Editing an antibody Fv against the extracellular globin of Ridgeia piscesae

Target sequence (residues cited without a prefix): MQLFITVLACVLAAANAESSVCCSYGDSRVVMAQWDAVFTASNGGKVTTGYALFSRLFELAPGAKDLFSRVNVGDMRSPQFSAQMVRVMTGLDLALNALADQPLLESLTGHMAAQHAARPGVTVDGFRMMEQSIMEIMPQLIDNFNPDAWSNCLHGVIDGISNGLS

Starting Fv (heavy chain H: and light chain L:, each numbered sequentially): VH: EVKLVESGGGLVKPGGSLKLSCAASGFDSDMHDLSWVRQTADKRLEWVASIDSDGSATYSGSVKGRFTISRDIARNILYLQMSSLRSEDTAMYYCARQGFVLNNFDYWGQGTLVTVSA VL: DVVVTQTPLSLPVSLGDQASISCRSSQSVVDSDGRNLLEWYLQKPGQSPKLLIYKASIRYSGVPDRFSGSGSGTDFTLKISRVEAEDLGVYYCFQSNYYPFTFGGGTKLEIK

Co-folded model of the target and the binder:
């Protein structure tokens, strides 16, 4: 019953639009490959990419900095903030590598949602601004960026992680 | 919000000097290449100079040797020192931020007018 | 220097029309990674230029999908599928592959 409902929701969403909410197997493979090229890049790709994503997030949502005061967000090059950027990038990597395994993805994003629900000040709007940051930065880093695949797959990941937030 | 505010424009005689400033806010300016771009009265745009995150400067041929781009990282200010000014240097001078990984100009200031006239 | 030539210099249109602007560079603007380093800017009356398109075809954040860029190498086109009043102004193409970076001469999109 749970599996049937999940499959039906994806089919219905695909019928309504270029499926910005439904991540096909083909889309998932494109996103995983394009992400892996960025995430595994040499010369500190995780830190450099994380810096770009968080810099843009804080331009879009300056209040989000308050969520990172314990990791020295005032100095984004500090070891404390660099470690936080790597942790977030690793969490995103885990979710994106589960795109082709729906039960695993639901387990990972559900766990992340529970972790975030326990934190004051974490909101759906904050995750929407992170989604926007990702969609703005990835085309700059990826040679043949596929906007439809990323939109289709990323939105569902962000929805899953932000589930239950205000 | 990302913001760039130019100042220091004015009227100057040929051969004179002028220093432009651009106050940057809402982002960490030493992680971006920053540029000066000018627009003449006929609406043509000309790239003038850029400074990269390491402090290395590049100039257009029309200003090389006469203009110096620099920045104060602590204050988030970009400068353009202009010397040996000519009437052809009359323009609106824009400060522009380059994208994190590309040389496009994703944010522009409102500009400061420089008029070089006898 | 890379010469960037825009045509037309003036493009009178009616609202709702399709508009097409051509940009040609004197040499290829493809970088060593295969990217077309060609951008489009719009300067509305009384405003600074604003980025519309980068890498020849990628819309900047917030740019409506009626704007599309195409082309590679030396020949590029900006299309507006249905012109709206807010689209009026001067359009510039720009190459960022070679120093000095160079702009096209501009194309004024105006009501006929």
């Amino acid at each position: 019953m749970q599996l049937f409902i999940t499959v039906l929701a994806c089919v219905l969403a695909a019928a309504n639009a270029e499926s910005s909410v439904c991540c096909s197997y083909g889309d998932s493979r494109v996103v995983m490959a394009q992400w892996d090229a960025v995430f595994t890049a040499s010369n500190g790709g995780k830190v450099t990419t994380g810096y770009a994503l968080f810099s843009r997030l804080f331009e879009l949502a300056p209040g989000a900095k308050d969520l990172f005061s314990r990791v020295n967000v005032g100095d984004m090059r500090s070891p404390q903030f660099s470690a936080q950027m790597v942790r977030v990038m690793t969490g995103l990597d885990l979710a994106l590598n589960a795109l082709a395994d729906q039960p695993l993805l639901e387990s990972l994003t559900g766990h992340m949602a529970a972790q975030h629900a326990a934190r004051p000040g974490v909101t759906v709007d904050g995750f929407r601004m992170m989604e926007q940051s990702i969609m703005e930065i990835m085309p700059q880093l990826i040679d043949n960026f596929n906007p439809d695949a990323w939109s289709n797959c990323l939105h569902g990941v962000i929805d899953g992680i932000s589930n239950g937030l205000s | 919000e990302v913001k760039l505010v130019e100042s220091g424009g004015g009227l100057v005689k040929p051969g004179g000097s002028l220093k432009l400033s651009c106050a940057a806010s809402g982002f960490d300016s030493d992680m971006h290449d920053l540029s000066w771009v000018r627009q003449t009265a006929d609406k043509r745009l000309e790239w003038v100079a850029s400074i990269d995150s390491d402090g290395s400067a590049t100039y257009s041929g029309s200003v090389k040797g006469r203009f110096t781009i620099s920045r104060d990282i602590a204050r988030n200010i970009l400068y353009l020192q202009m010397s040996s000014l000519r009437s052809e240097d009359t323009a609106m001078y824009y400060c522009a931020r380059q994208g994190f990984v590309l040389n496009n100009f994703d944010y522009w200031g409102q500009g400061t007018l420089v008029t070089v006239s006898a | 220097d890379v010469v960037v030539t825009q045509t037309p210099l003036s493009l009178p249109v009616s609202l709702g029309d399709q508009a097409s602007i051509s940009c040609r560079s004197s040499q290829s603007v493809v970088d060593s990674d295969g990217r077309n380093l060609l951008e489009w800017y719009l300067q509305k009356p009384g405003q600074s230029p604003k980025l519309l398109i980068y890498k020849a075809s990628i819309r900047y954040s917030g740019v409506p999908d009626r704007f599309s860029g195409s082309g590679s190498g030396t020949d590029f086109t900006l299309k507006i599928s249905r012109v709206e009043a807010e689209d009026l102004g001067v359009y510039y193409c720009f190459q960022s592959n070679y120093y000095p970076f160079t702009f096209g001469g501009g194309t004024k999109l105006e009501i006929k």

Every structure and binding effect described here is a computed prediction, and none is a measurement.

Step 1. What does H to F at position H:32, in CDR-H1, do to the starting design, our first reference? Prediction: expected binding is about the same. The histidine has no consistent contact with the target, and the phenylalanine only brushes target residues S55 and E59. The backbone of H:D30 gains a hydrogen bond to R77, but this brings no clear benefit, and the edit is set aside.

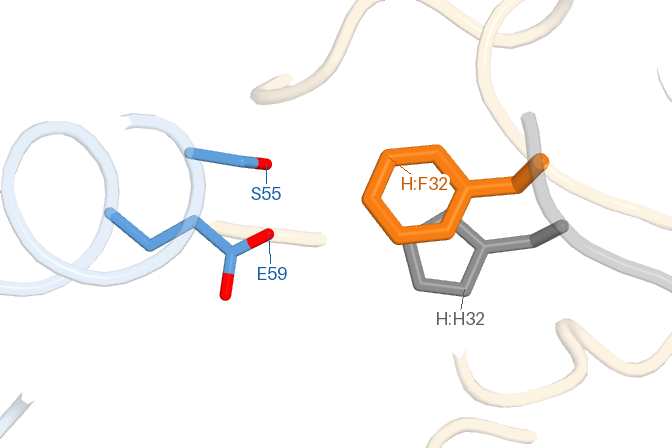
H to F at position H:32 near S55 and E59, with the old side chain in gray, the new one in orange and target residues in blue. Only one of the repeated predictions is pictured each time, with dashes for its possible hydrogen bonds; a bond that most other predictions lack is treated as absent in the text.

Step 2. How does F to E at position H:100, in CDR-H3, fare? Prediction: the variant is a poorer predicted binder. The phenylalanine rests against Y51 and A52 on a target helix, whereas the glutamate variant cannot be placed reliably. A charged carboxylate is probably ill suited to this nonpolar patch, where it would shed water with little in return. The reference stands.

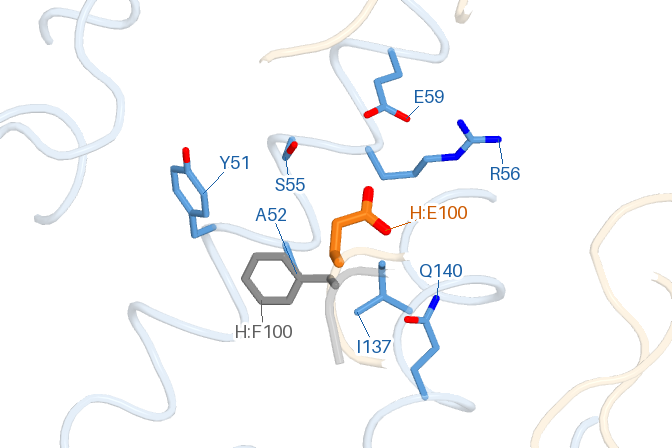
F to E at position H:100, with target residues including Y51, A52, R56 and E59.

Step 3. What follows from V to I at position H:101, also in CDR-H3? Prediction: this design is expected to be a stronger binder. Both side chains lie against Q140 and L141, and the H:D30 backbone gains a hydrogen bond to R77. That bond made no clear difference in step 1, so the likelier explanation is that isoleucine's extra carbon fills the same space more snugly. This becomes the reference.

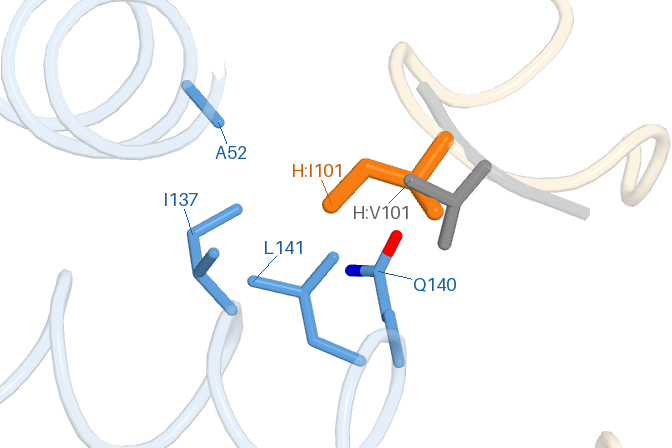
V to I at position H:101, with A52, I137, Q140 and L141 of the target.

Step 4. What happens when Y to F at position H:107, in CDR-H3, is paired with Y to S at framework position L:54? Prediction: a much weaker binder is expected. In the reference, H:Y107 hydrogen-bonds to R56, and L:Y54 lies against P139 and Q140. The edits remove a hydroxyl from the first and a whole ring from the second, and no dependable binding arrangement emerges. This step alone cannot divide the blame, and both edits are dropped.

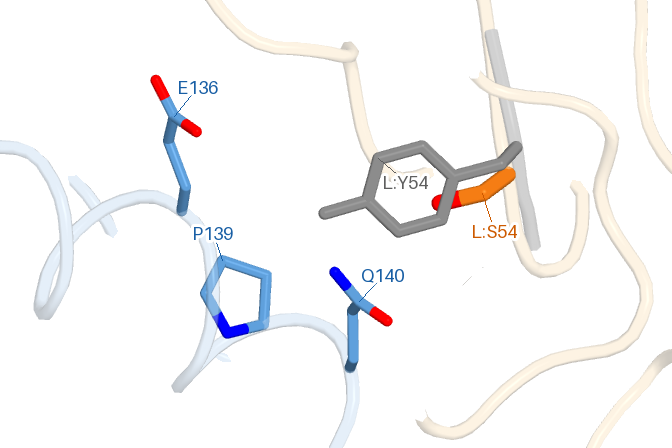
Y to S at position L:54, shown with target residues E136, P139 and Q140.

Step 5. What is the effect of R to Y at position L:35, in CDR-L1? Prediction: the result is a poorer predicted binder. The arginine grazes Q140 and D143, while the tyrosine makes fuller contact with D143. Elsewhere, L:Y54 loses its contact with P139, and the H:D30 backbone loses its bond to R77. Those losses, or the removal of a positive charge near acidic D143, may outweigh the added contact. The arginine stays.

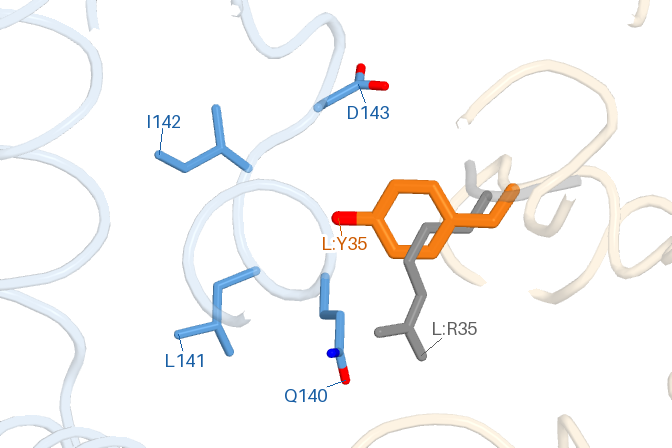
R to Y at position L:35, beside the target stretch from Q140 to D143.

Step 6. How do G to E at position H:26, in CDR-H1, and Y to F at position L:54 perform together? Prediction: the pair is expected to make a weaker binder. L:F54 keeps the tyrosine's contacts with P139 and Q140. The glycine just reaches E59, and its replacement lightly touches E59 and P62, bringing two acidic groups near each other. The H:D30 backbone bond to R77 also disappears. Repulsion is a plausible cause, though the paired edits leave this open. Neither is kept.

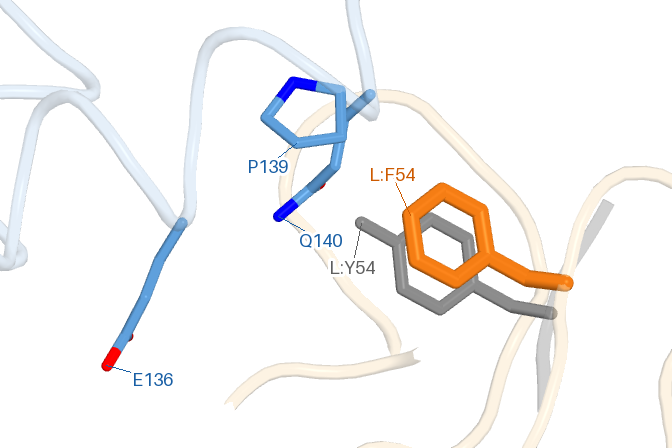
Y to F at position L:54, drawn with E136, P139 and Q140 of the target.

Step 7. What comes of R to H at position H:97, at the base of CDR-H3? Prediction: the design is a far poorer predicted binder. The arginine forms a salt bridge with E59, although it also sits near the positively charged R56. With histidine, the modelled complex is too uncertain to read. Histidine is shorter and mostly neutral, so it probably cannot replace the salt bridge, which appears to be worth the nearby repulsion. The reference is unchanged.

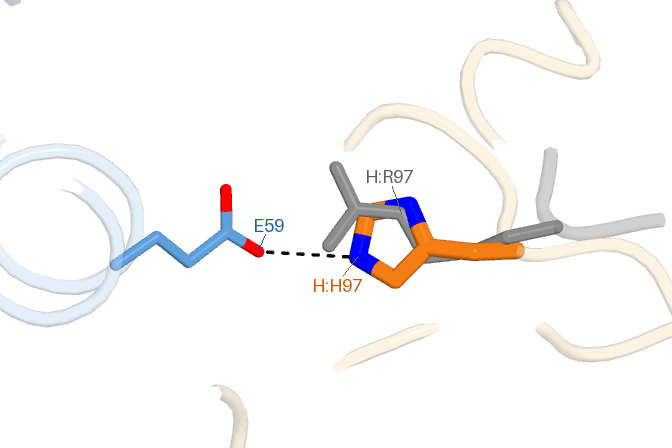
R to H at position H:97, shown with target residue E59.

Step 8. What does Y to V at position L:54 do by itself? Prediction: this variant is expected to be a much weaker binder. The tyrosine covers P139 and Q140, while the valine design finds no trustworthy placement. Valine is nonpolar but short, so the site seems to need the reach and flat face of a ring, a common partner for proline. The serine of step 4 lacks these too. The tyrosine remains.

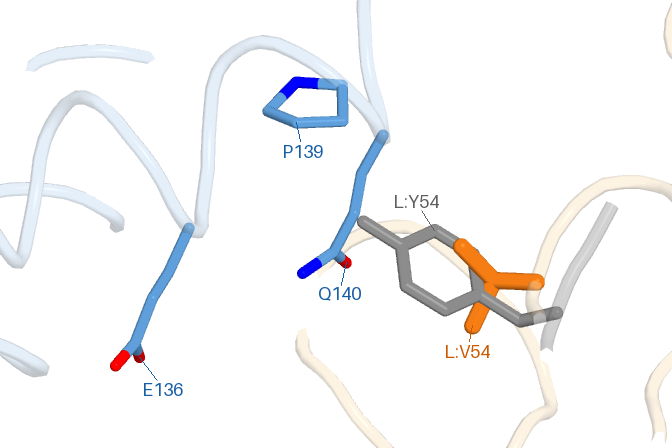
Y to V at position L:54, alongside target residues E136, P139 and Q140.

Step 9. Where does F to I at position H:100 lead? Prediction: it gives a better predicted binder. The isoleucine keeps the contact with A52 and gives up the one with Y51. Meanwhile, H:I101 reaches A52, L:K55 settles against Q140, H:S53 hydrogen-bonds to R77, and H:R97 is no longer close to R56. A smaller side chain that is still nonpolar, unlike the glutamate of step 2, may let the surrounding interface seat more comfortably. This design is the new reference.

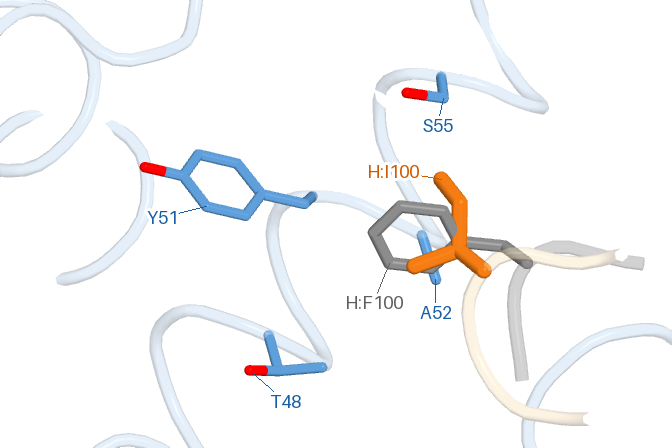
F to I at position H:100, with T48, Y51, A52 and S55 of the target.

Step 10. How does the design respond to L to Q at position H:102, in CDR-H3? Prediction: a weaker binder is expected. The glutamine lies against Q140 as the leucine does, and adds a hydrogen bond to that residue's backbone. However, L:K55 loses both its contact with Q140 and its hydrogen bond to the I142 backbone. The new bond apparently does not repay the disturbance to this neighbor, and the leucine is retained.

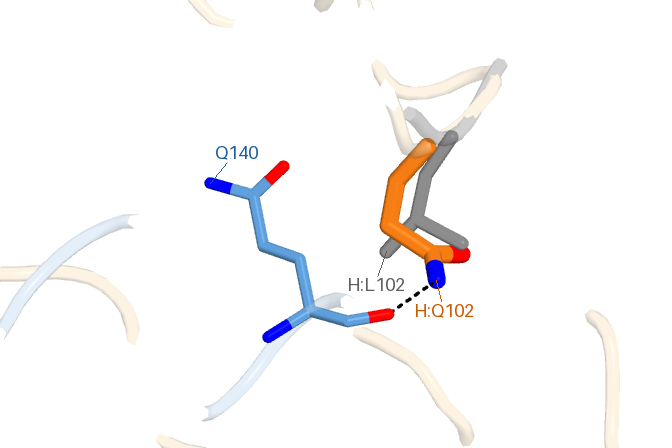
L to Q at position H:102, next to target residue Q140.

Step 11. What does Y to F at position L:54 do on its own? Prediction: expected binding hardly changes. Either ring lies against P139 and Q140, so the hydroxyl seems dispensable. This points to the H:26 glutamate as the likelier problem in step 6, although the reference has since changed at H:100. With no clear gain, the tyrosine stays.

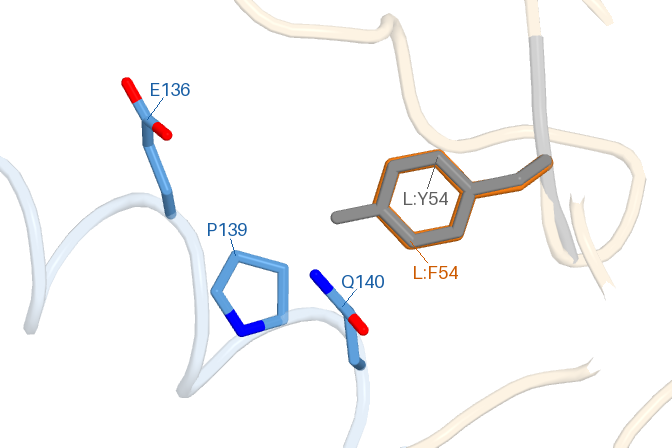
Y to F at position L:54, with target residues E136, P139 and Q140.

Step 12. What results from D to S at position H:30, in CDR-H1? Prediction: the variant is a comparable predicted binder. The aspartate forms a salt bridge with the target's loop residue R77 in the starting design, but only skims it in the current reference. The serine hydrogen-bonds to R77 through its backbone, which requires no particular side chain. A negative charge thus seems unnecessary here, and the reference holds.

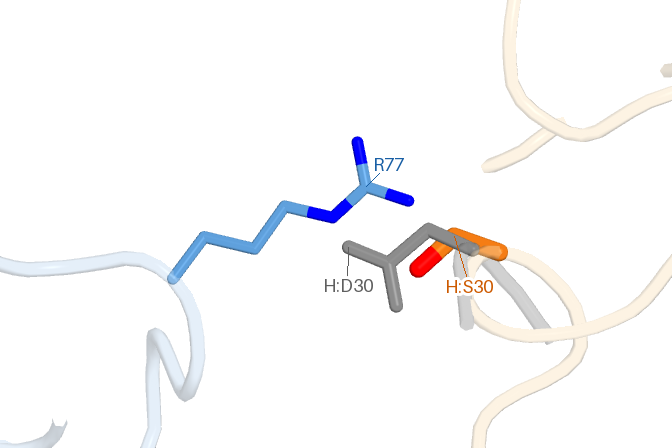
D to S at position H:30, drawn with target residue R77.

Step 13. How does Y to L at position H:107 compare with the reference? Prediction: it is expected to bind about equally well. The tyrosine's hydrogen bond to R56 goes, the leucine makes no lasting target contact, and H:S53 loses its bond to R77. Neither bond seems to contribute much. Together with step 8, this suggests that the L:54 serine drove the loss in step 4. The edit is not adopted.

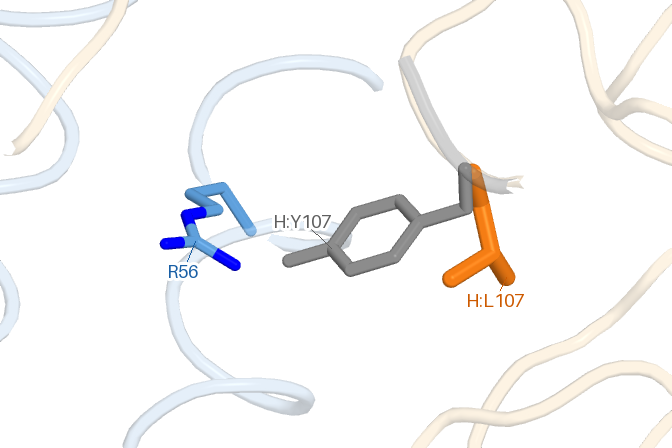
Y to L at position H:107, shown with R56 of the target.

Step 14. What do N to M at position H:104, in CDR-H3, and Y to Q at position L:98, in CDR-L3, do together? Prediction: the design is expected to be a stronger binder. The asparagine has no regular target contact, whereas the longer, flexible methionine reaches Q140. Neither residue at L:98 engages the target consistently. Added packing around Q140 is a reasonable explanation, but neither edit is tested alone, and L:Q98 could act indirectly. Both enter the reference.

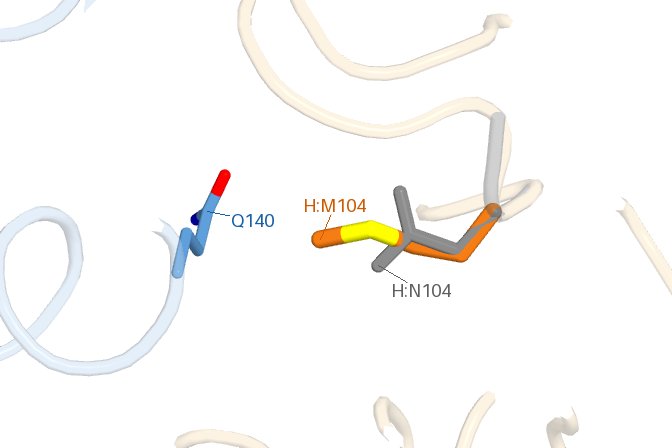
N to M at position H:104, beside target residue Q140.

Step 15. What is the outcome of Y to N at position H:107? Prediction: the variant is neither a clearly better nor a clearly poorer predicted binder. The hydrogen bond to R56 is lost, and the asparagine forms no stable contact in its place. Polar asparagine and nonpolar leucine are both tolerated, suggesting that little depends on this side chain. The reference keeps its tyrosine.

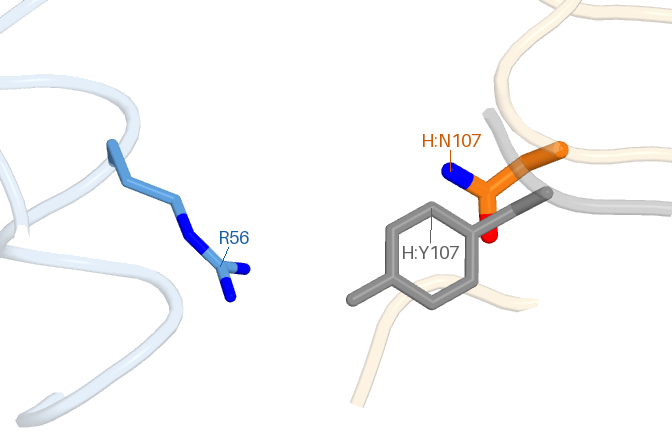
Y to N at position H:107, with target residue R56.

The best design overall comes from step 14 and carries F to I at position H:100, V to I at position H:101, N to M at position H:104 and Y to Q at position L:98. It is a far better predicted binder than the starting Fv, and its interface is modelled with confidence.

Final sequence: VH: EVKLVESGGGLVKPGGSLKLSCAASGFDSDMHDLSWVRQTADKRLEWVASIDSDGSATYSGSVKGRFTISRDIARNILYLQMSSLRSEDTAMYYCARQGIILNMFDYWGQGTLVTVSA VL: DVVVTQTPLSLPVSLGDQASISCRSSQSVVDSDGRNLLEWYLQKPGQSPKLLIYKASIRYSGVPDRFSGSGSGTDFTLKISRVEAEDLGVYYCFQSNQYPFTFGGGTKLEIK

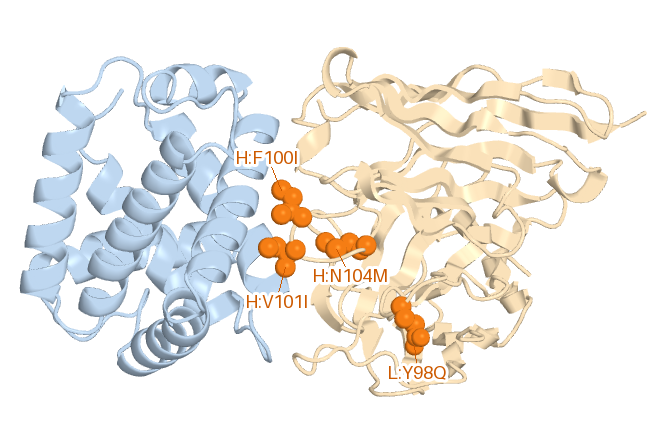
The whole final complex, with the target in pale blue, the binder in pale orange and side chains that differ from the start as orange spheres.

What does this target want from a binder? The predictions favor close, largely nonpolar packing around A52 and the P139 to L141 stretch. Isoleucine suits H:100, against A52, and H:101, which spans A52, Q140 and L141. Leucine at H:102 and an aromatic ring at L:54, either tyrosine or phenylalanine, cover Q140, with the ring also meeting P139. Methionine at H:104 joins them, though its predicted benefit is seen only alongside L:Q98.

Among charged contacts, the predictions favor arginine at H:97 for its salt bridge with E59. L:K55, which hydrogen-bonds to the backbone of P139 and I142, also looks worth preserving, although it is never edited. The same caveat covers H:V2 and H:F27 against E59, H:M31 against Y51 and R77, H:D28 paired with K65, and L:S61 bonded to E136. Positions H:30, H:32 and H:107 accept the single edits tried with little predicted effect.

The predictions disfavor a small side chain at L:54, histidine at H:97, glutamate at H:100 and probably glutamate at H:26. They also disfavor glutamine at H:102 and tyrosine at L:35, each of which gains a local contact while neighboring ones are lost.